A surface made largely of glycine-rich loops gives a binder little to grip. It offers mostly backbone, along with aspartates, asparagines and a few nonpolar side chains, and every polar group a binder covers must be compensated for the water it loses. That was the problem facing a nanobody at this site on a gammaproteobacterial Lcl C-terminal domain-containing protein.

Target: MKAGAGHAGFDFTKLDASGDDLPASATSWNCVRDNVTGLVWEVKTDDGGLHDKDNLYTWYSTDSSNNAGDAGTENGGANTQAFVDSVNAAGWCGANDWRLPSRRELRSIANLSRNNPAIDADYFPNTRNSYYWSSSPHAVFSNQAWGIDFGAGGDFGDYKSADYSVRLVRGGL

Starting nanobody: QVQLQESGGGLVQAGGSLRLSCAASGSISDIKFVTWYRQAPGKQREWVATMYRNGSTLYASSVEGRFTLSRDNAKNTVYLQMNSLKPEDTAVYYCNLFRGSTNYWGQGTQVTVSS

Computed backbone of the complex, before any changes:
């Protein structure tokens, strides 16, 4: 029996709004568990709500141990920290320990056999063909942070004041 | 350029109600977020509630069940209905409207809840 399904050696399981497993044939799901890494990923929507793919965020973190000395750009409530807080307040997929993924974690779901976007769209619908923030501040340019370009699947660094997509993760630490 | 004006603040006794308004100078039908914040003297700004483009809402635990967001697109206005007010709700309330890639702030409206 499969643990899940996916392309290019990936092994994913669809999860419902309570975090319970769904069959691979499900046409609606809210999160994805990566059965290889144990990570659980947020699934983006196109519904105008909290998880909408077109909600973009500046990089912001008040955690001085993890912001390289520069908290970044708050942009009202349209920032990475506020988004994490909102998803946790909603109890999404039955959990409240969501966080911004590291560069390495984001890279782990990049599918370089694909492009536009470079991800398994059968599990990660509504993935923008664009940049996604990671939790990693830039060690040298304190006003910058790192992310992953899901257009081609590579890393990028940019000013924390730029607004980009965010996909949250939990687990796997 | 969008301008925002909060109104509806004032002095009210504990247990009372107020309705705050955040009126925009342009259409609000395509906003991404509308967020209410509040700030008491000497404290950090606190998130209160958010309404998303599709009308769904999320509330801080300190106000959930007592505060309700709504909007009137014809009047380009978002409302925060505040019931069962407590002295701890005393603050300047700000609305923040995020549309496109730009956020807009109002000037704030004072809410004072007396015991």
């Amino acid at each position: 029996m499969k643990a899940g399904a996916g392309h290019a050696g990936f092994d994913f399981t669809k999860l419902d709004a309570s975090g319970d497993d769904l069959p691979a044939s499900a046409t609606s799901w809210n999160c994805v568990r990566d059965n290889v890494t144990g990570l659980v990923w947020e699934v983006k929507t196109d519904d105008g709500g909290l998880h909408d793919k077109d909600n973009l965020y500046t990089w912001y973190s008040t955690d001085s141990s993890n912001n390289a000395g520069d908290a970044g750009t708050e942009n009202g409530g349209a920032n990475t920290q506020a988004f994490v807080d909102s998803v946790n307040a909603a109890g999404w997929c039955g959990a409240n320990d969501w966080r911004l993924p590291s560069r390495r974690e984001l890279r782990s779901i990049a599918n370089l056999s694909r492009n536009n976007p470079a991800i398994d769209a059968d599990y990660f619908p509504n993935t923008r063909n664009s940049y996604y923030w990671s939790s990693s501040p830039h060690a040298v340019f304190s006003n910058q942070a790192w992310g992953i370009d899901f257009g081609a699947g590579g890393d990028f660094g940019d000013y924390k004041s730029a607004d980009y997509s965010v996909r949250l993760v939990r687990g796997g630490l | 350029q969008v301008q925002l004006q909060e109104s509806g603040g004032g002095l009210v006794q504990a247990g009372g109600s107020l309705r705050l308004s955040c009126a925009a100078s342009g259409s609000i039908s395509d906003i991404k977020f509308v967020t209410w914040y509040r700030q008491a003297p000497g404290k950090q700004r606190e998130w209160v509630a958010t309404m998303y483009r599709n009308g769904s809402t999320l509330y801080a635990s300190s106000v959930e069940g007592r505060f309700t967001l709504s909007r009137d697109n014809a009047k380009n206005t978002v409302y925060l209905q505040m019931n069962s007010l407590k002295p701890e709700d005393t603050a300047v309330y700000y609305c923040n409207l995020f549309r496109g890639s730009t956020n807009y702030w109002g000037q704030g409206t004072q809410v004072t809840v007396s015991s």

All structures and outcomes here came from structure prediction, and real binding may differ. Residues are numbered sequentially along each chain, not by an antibody scheme. Each round tested a substitution in the reference, the best design up to that point.

## Round 1: F98K

F98K, in CDR3, brought a large predicted loss. The phenylalanine had rested against the target's A78, and with lysine the complex could not be placed reliably. A charged amine was probably a poor match for this nonpolar contact.

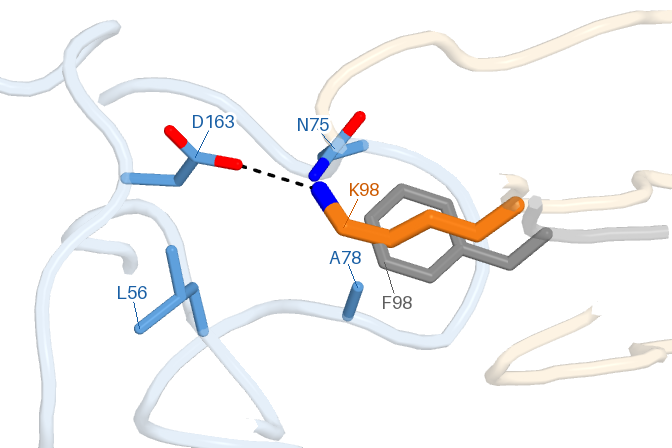
F98K near target L56, N75, A78 and D163, with the old side chain gray, the new one orange and target residues blue. Only one of the repeated predictions is pictured each time, with dashes for its possible hydrogen bonds; the discussion ignores those that don't recur across predictions.

## Round 2: N103S

With N103S, also in CDR3, the design ranked higher and became the reference. Serine kept asparagine's hydrogen bond to target N75 and also nestled against that residue. Elsewhere, binder F33 met target G77, and binder S101 formed a hydrogen bond with target D163. The shorter side chain may have let the loop settle closer.

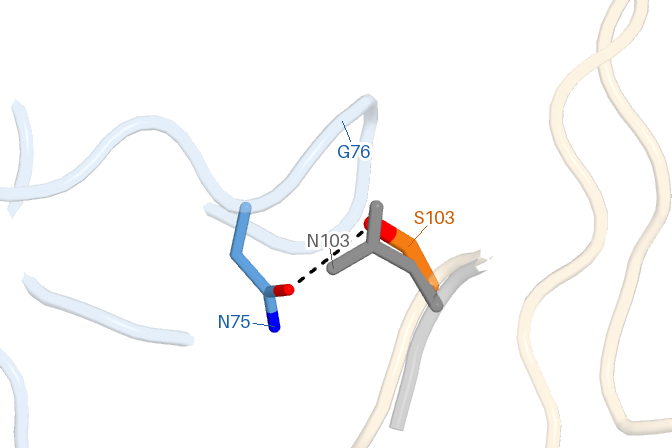
N103S beside target N75 and G76.

## Round 3: F33I

The CDR1 substitution F33I underperformed badly in silico. The ring had lain across target Y57, G77 and A78, whereas isoleucine held no lasting contact. Binder Y37 and N96 picked up contacts with target G76, but the hydrogen bonds from binder S101 to D163 and S103 to N75 disappeared. Hydrophobicity apparently could not replace the reach of a flat ring.

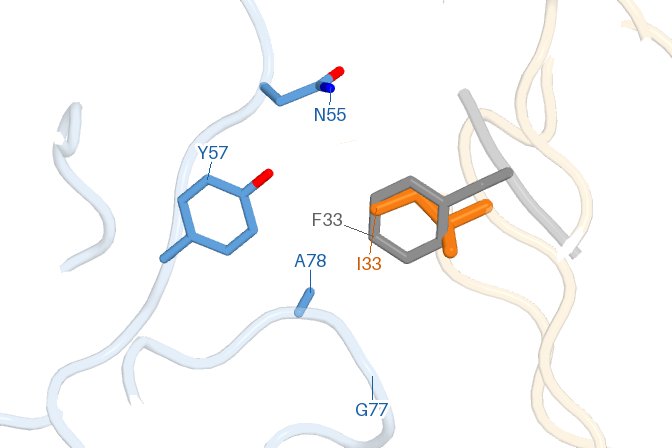
F33I with target N55, Y57, G77 and A78.

## Round 4: S103Y

S103Y was far inferior by the score. Serine had fitted against target N75 and hydrogen-bonded to it, while the tyrosine variant had no dependable binding arrangement. Both carry a hydroxyl, so the likely trouble was a bulky ring so close to the target's loop.

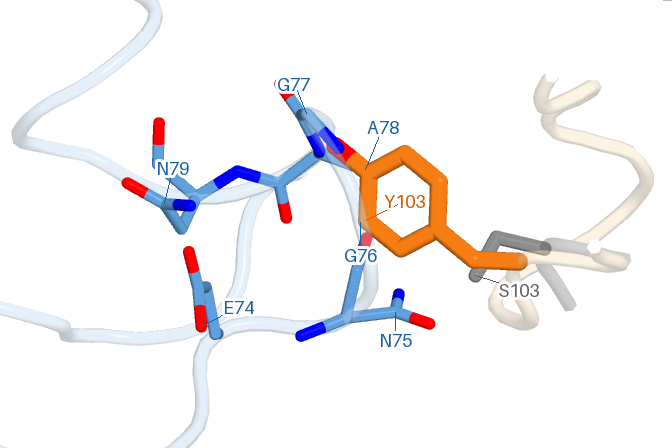
S103Y laid onto the earlier design's pose, with target E74, N75, G76, G77, A78 and N79.

## Round 5: S56E

In CDR2, S56E left the ranking essentially unchanged and was not kept. Serine had only grazed target G49. Glutamate reached the backbone of target L50 with a hydrogen bond, but also brought its negative charge near target D47. The attraction and repulsion may have cancelled.

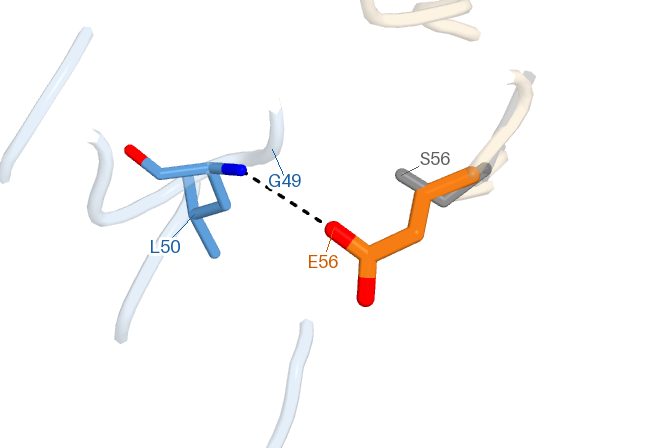
S56E near target G49 and L50.

## Round 6: L58G

The predicted effect of L58G was strongly negative. This CDR2 leucine had covered S86, A89 and A90 on a target helix, and without it no reliable complex emerged. Glycine removes the nonpolar side chain and loosens the backbone, and either change could have contributed.

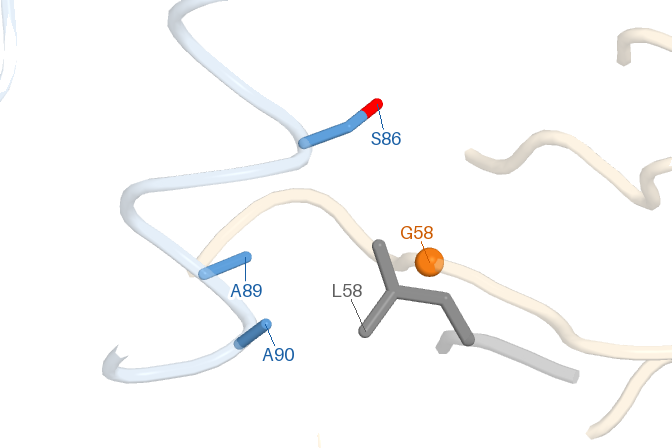
L58G facing target S86, A89 and A90.

## Round 7: R53Q

R53Q, in CDR2, ranked level with the reference and was set aside. Glutamine preserved the close fit against target G48 and the backbone-to-backbone hydrogen bond with it. Arginine's salt bridge to target D52 was lost, as was the hydrogen bond from binder K32 to the backbone of target D54. The salt bridge seemed to add little, perhaps because water competes well for such charges.

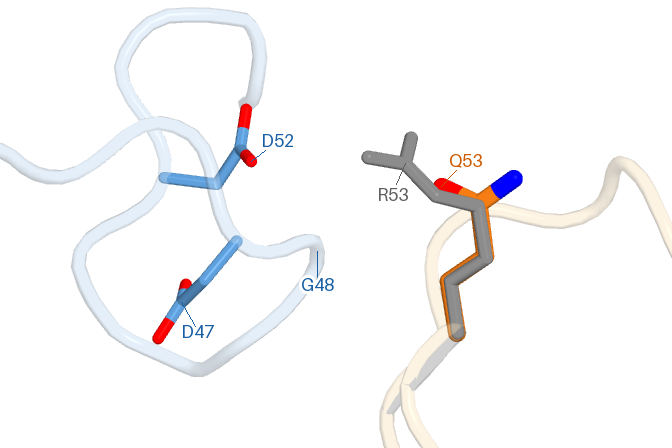
R53Q with target D47, G48 and D52.

## Round 8: F98L

F98L outperformed the reference in silico and replaced it. Leucine touched target A78 just as phenylalanine had, while binder F33 lost its contact with target G77. Those contacts do not explain the gain. Taken with the lysine result, it suggested that this position suited a nonpolar side chain but did not need a ring.

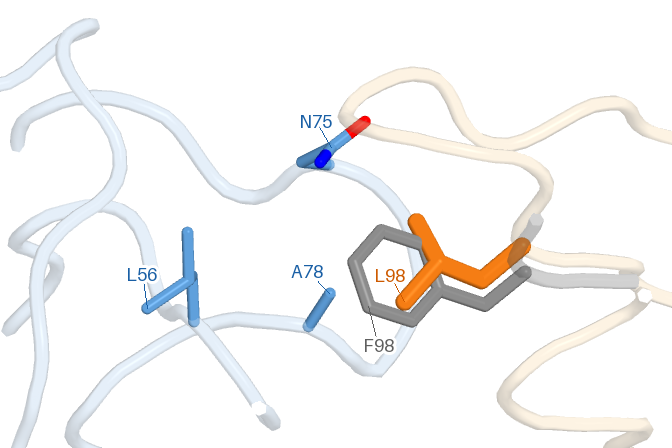
F98L near target L56, N75 and A78.

## Round 9: Y52S

The CDR2 substitution Y52S ranked far lower. Tyrosine had leaned on target G49 and L50, and the serine variant gave no trustworthy model of the complex. Serine kept a hydroxyl but gave up the ring, whose broad face was probably what mattered against this loop.

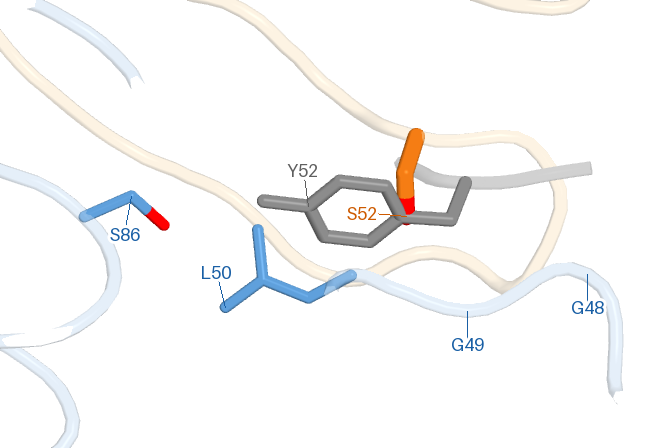
Y52S with target G48, G49, L50 and S86.

## Round 10: L58F

L58F produced a steep predicted loss. In the current reference, leucine touched target S86 and A90. Phenylalanine kept A90 but exchanged S86 for target L50. Since both glycine and a larger ring fared poorly, the helix appeared to favor leucine's particular size and branched shape.

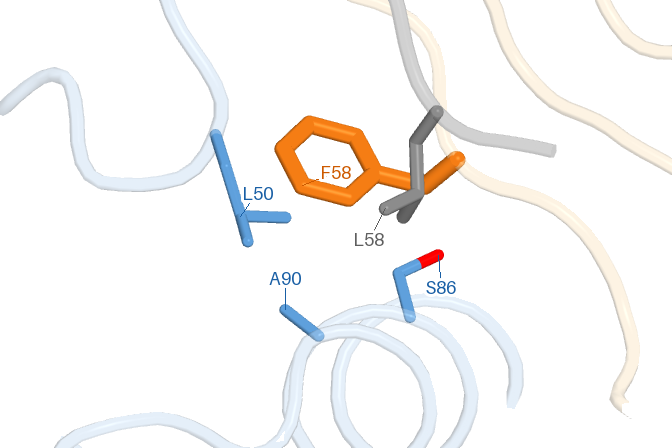
L58F among target L50, S86 and A90.

## Round 11: S103P

S103P was inferior by the score. In this reference, serine used both its backbone and its hydroxyl in hydrogen bonds with target N75 and G76. Proline still touched both residues but made none of those bonds. It has neither a hydroxyl nor a backbone NH, which plausibly explains why a compact side chain was not enough.

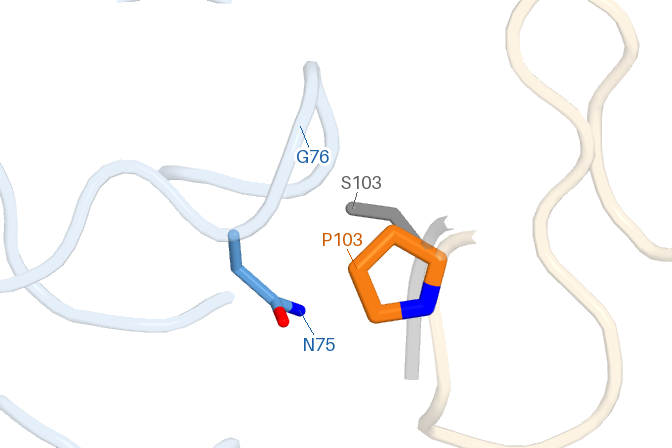
S103P beside target N75 and G76.

## Round 12: N96Q

For N96Q, at the base of CDR3, the predicted effect was sharply negative. Asparagine had just brushed target G76 and G77, whereas the longer glutamine pressed against G76. Binder S103 then lost its backbone hydrogen bond to target N75 and its bond to the G76 backbone. The extra methylene may have pushed the loops out of alignment.

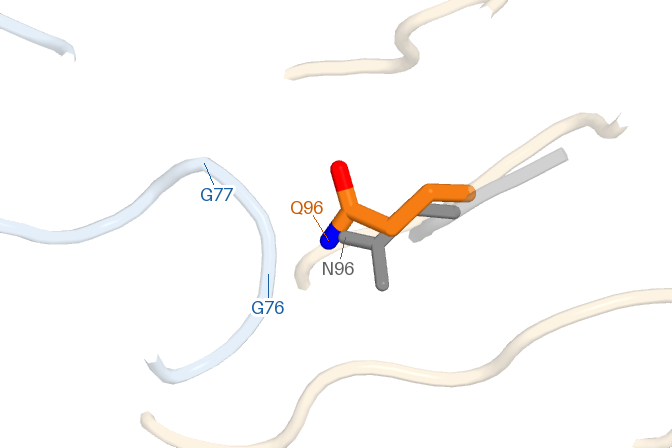
N96Q next to target G76 and G77.

## Round 13: R53K

R53K made no appreciable difference in silico, so arginine stayed. Lysine retained the contact and backbone hydrogen bond with target G48 but, despite its positive charge, did not reproduce the salt bridge to target D52. As with glutamine, the main chain seemed to do the useful work.

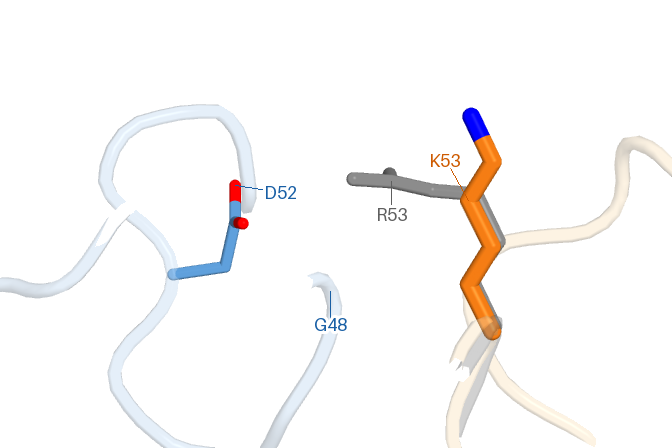
R53K with target G48 and D52.

## Round 14: N54T

N54T, in CDR2, underperformed by a wide margin in silico. Asparagine had sat against target D47 and G48, hydrogen-bonding to the backbone of each, while the threonine variant could not be docked with confidence. Threonine is shorter and branches near the main chain, so it may have lacked the reach or distorted the binder's turn.

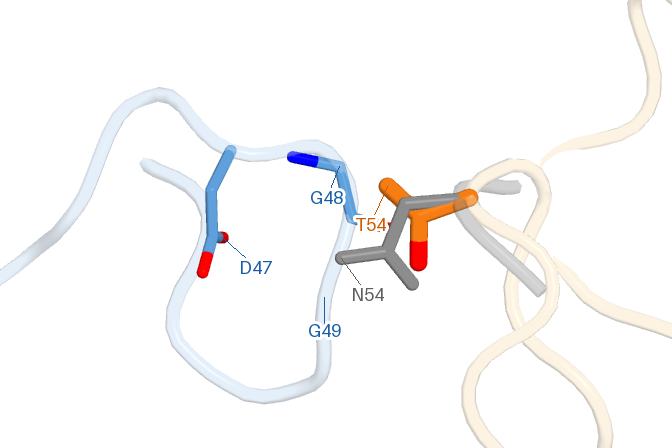
N54T laid onto the earlier design's pose, with target D47, G48 and G49.

## Round 15: Y52W

Y52W gave a predicted gain and was carried forward. Tryptophan lay against target G49 and L50, as tyrosine had, while binder F33 regained target G77 and let go of target N55. The larger ring system may have covered the same patch more fully, consistent with the loss seen for serine.

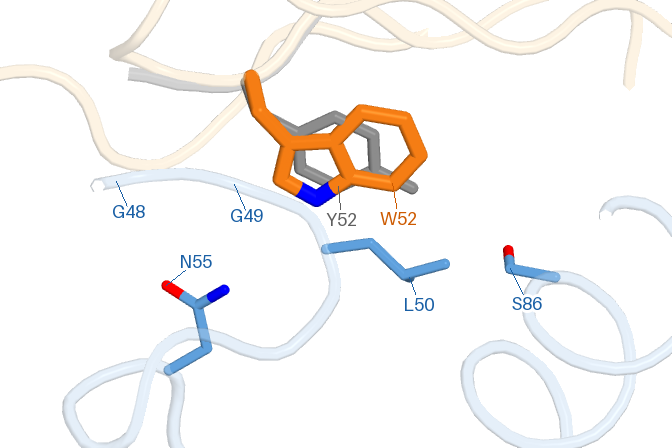
Y52W with target G48, G49, L50, N55 and S86.

## Round 16: T102V

The predicted effect of T102V, in CDR3, was neutral, and threonine was retained. Both side chains merely skimmed target N75. Swapping a hydroxyl for a methyl probably mattered little at a position so weakly engaged.

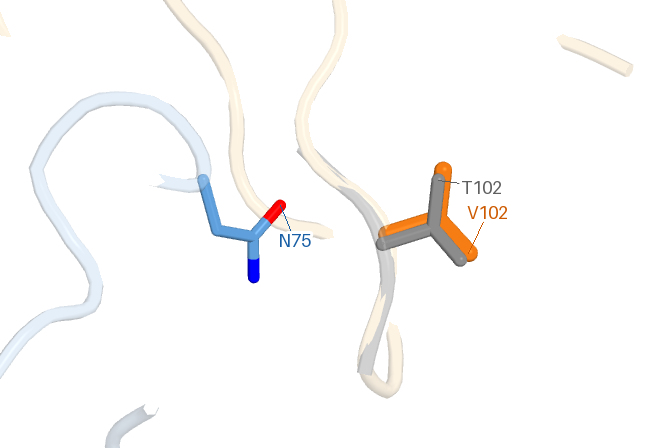
T102V near target N75.

## What the predictions favor

The best design carried Y52W+F98L+N103S. It ranked far higher than the starting nanobody, and its interface was predicted with confidence.

Final nanobody: QVQLQESGGGLVQAGGSLRLSCAASGSISDIKFVTWYRQAPGKQREWVATMWRNGSTLYASSVEGRFTLSRDNAKNTVYLQMNSLKPEDTAVYYCNLLRGSTSYWGQGTQVTVSS

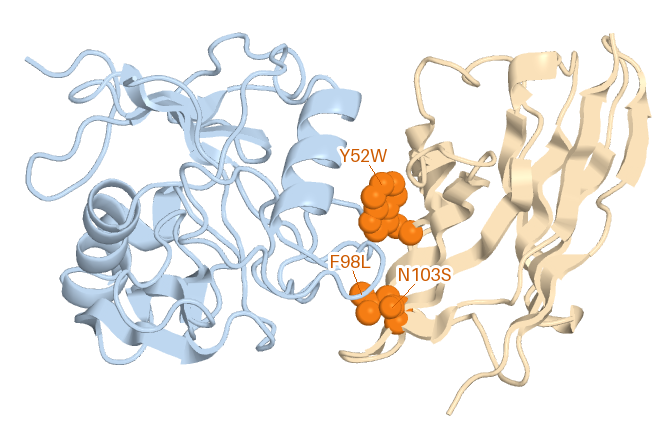
The final complex, with the target pale blue, the binder pale orange and side chains that differ from the start as orange spheres.

Against the target's D47–L50 loop, the predictions favored a broad aromatic at binder position 52, with tryptophan the best tried, and asparagine at 54 to bond with the backbone. The neighboring helix was best served by leucine at binder position 58.

Along the target's N75–A78 stretch, they favored phenylalanine at binder position 33, leucine at 98 and a small hydrogen-bonding serine at 103, with the short asparagine kept at 96. Framework residues completed the modelled interface, though none was varied: binder Y37, R45, W47 and W105 met target G77, E74, A89 and G76, respectively.

Binder positions 53, 56 and 102 tolerated the substitutions tried, and the salt bridge to target D52 appeared dispensable. The changes to avoid were charge at binder position 98, extra bulk at 58, 96 or 103, proline at 103, threonine at 54, and removal of the rings at 33 and 52 or the side chain at 58. Overall, the predictions favored closely fitted nonpolar side chains, supported by short polar ones that can reach the target's exposed backbone.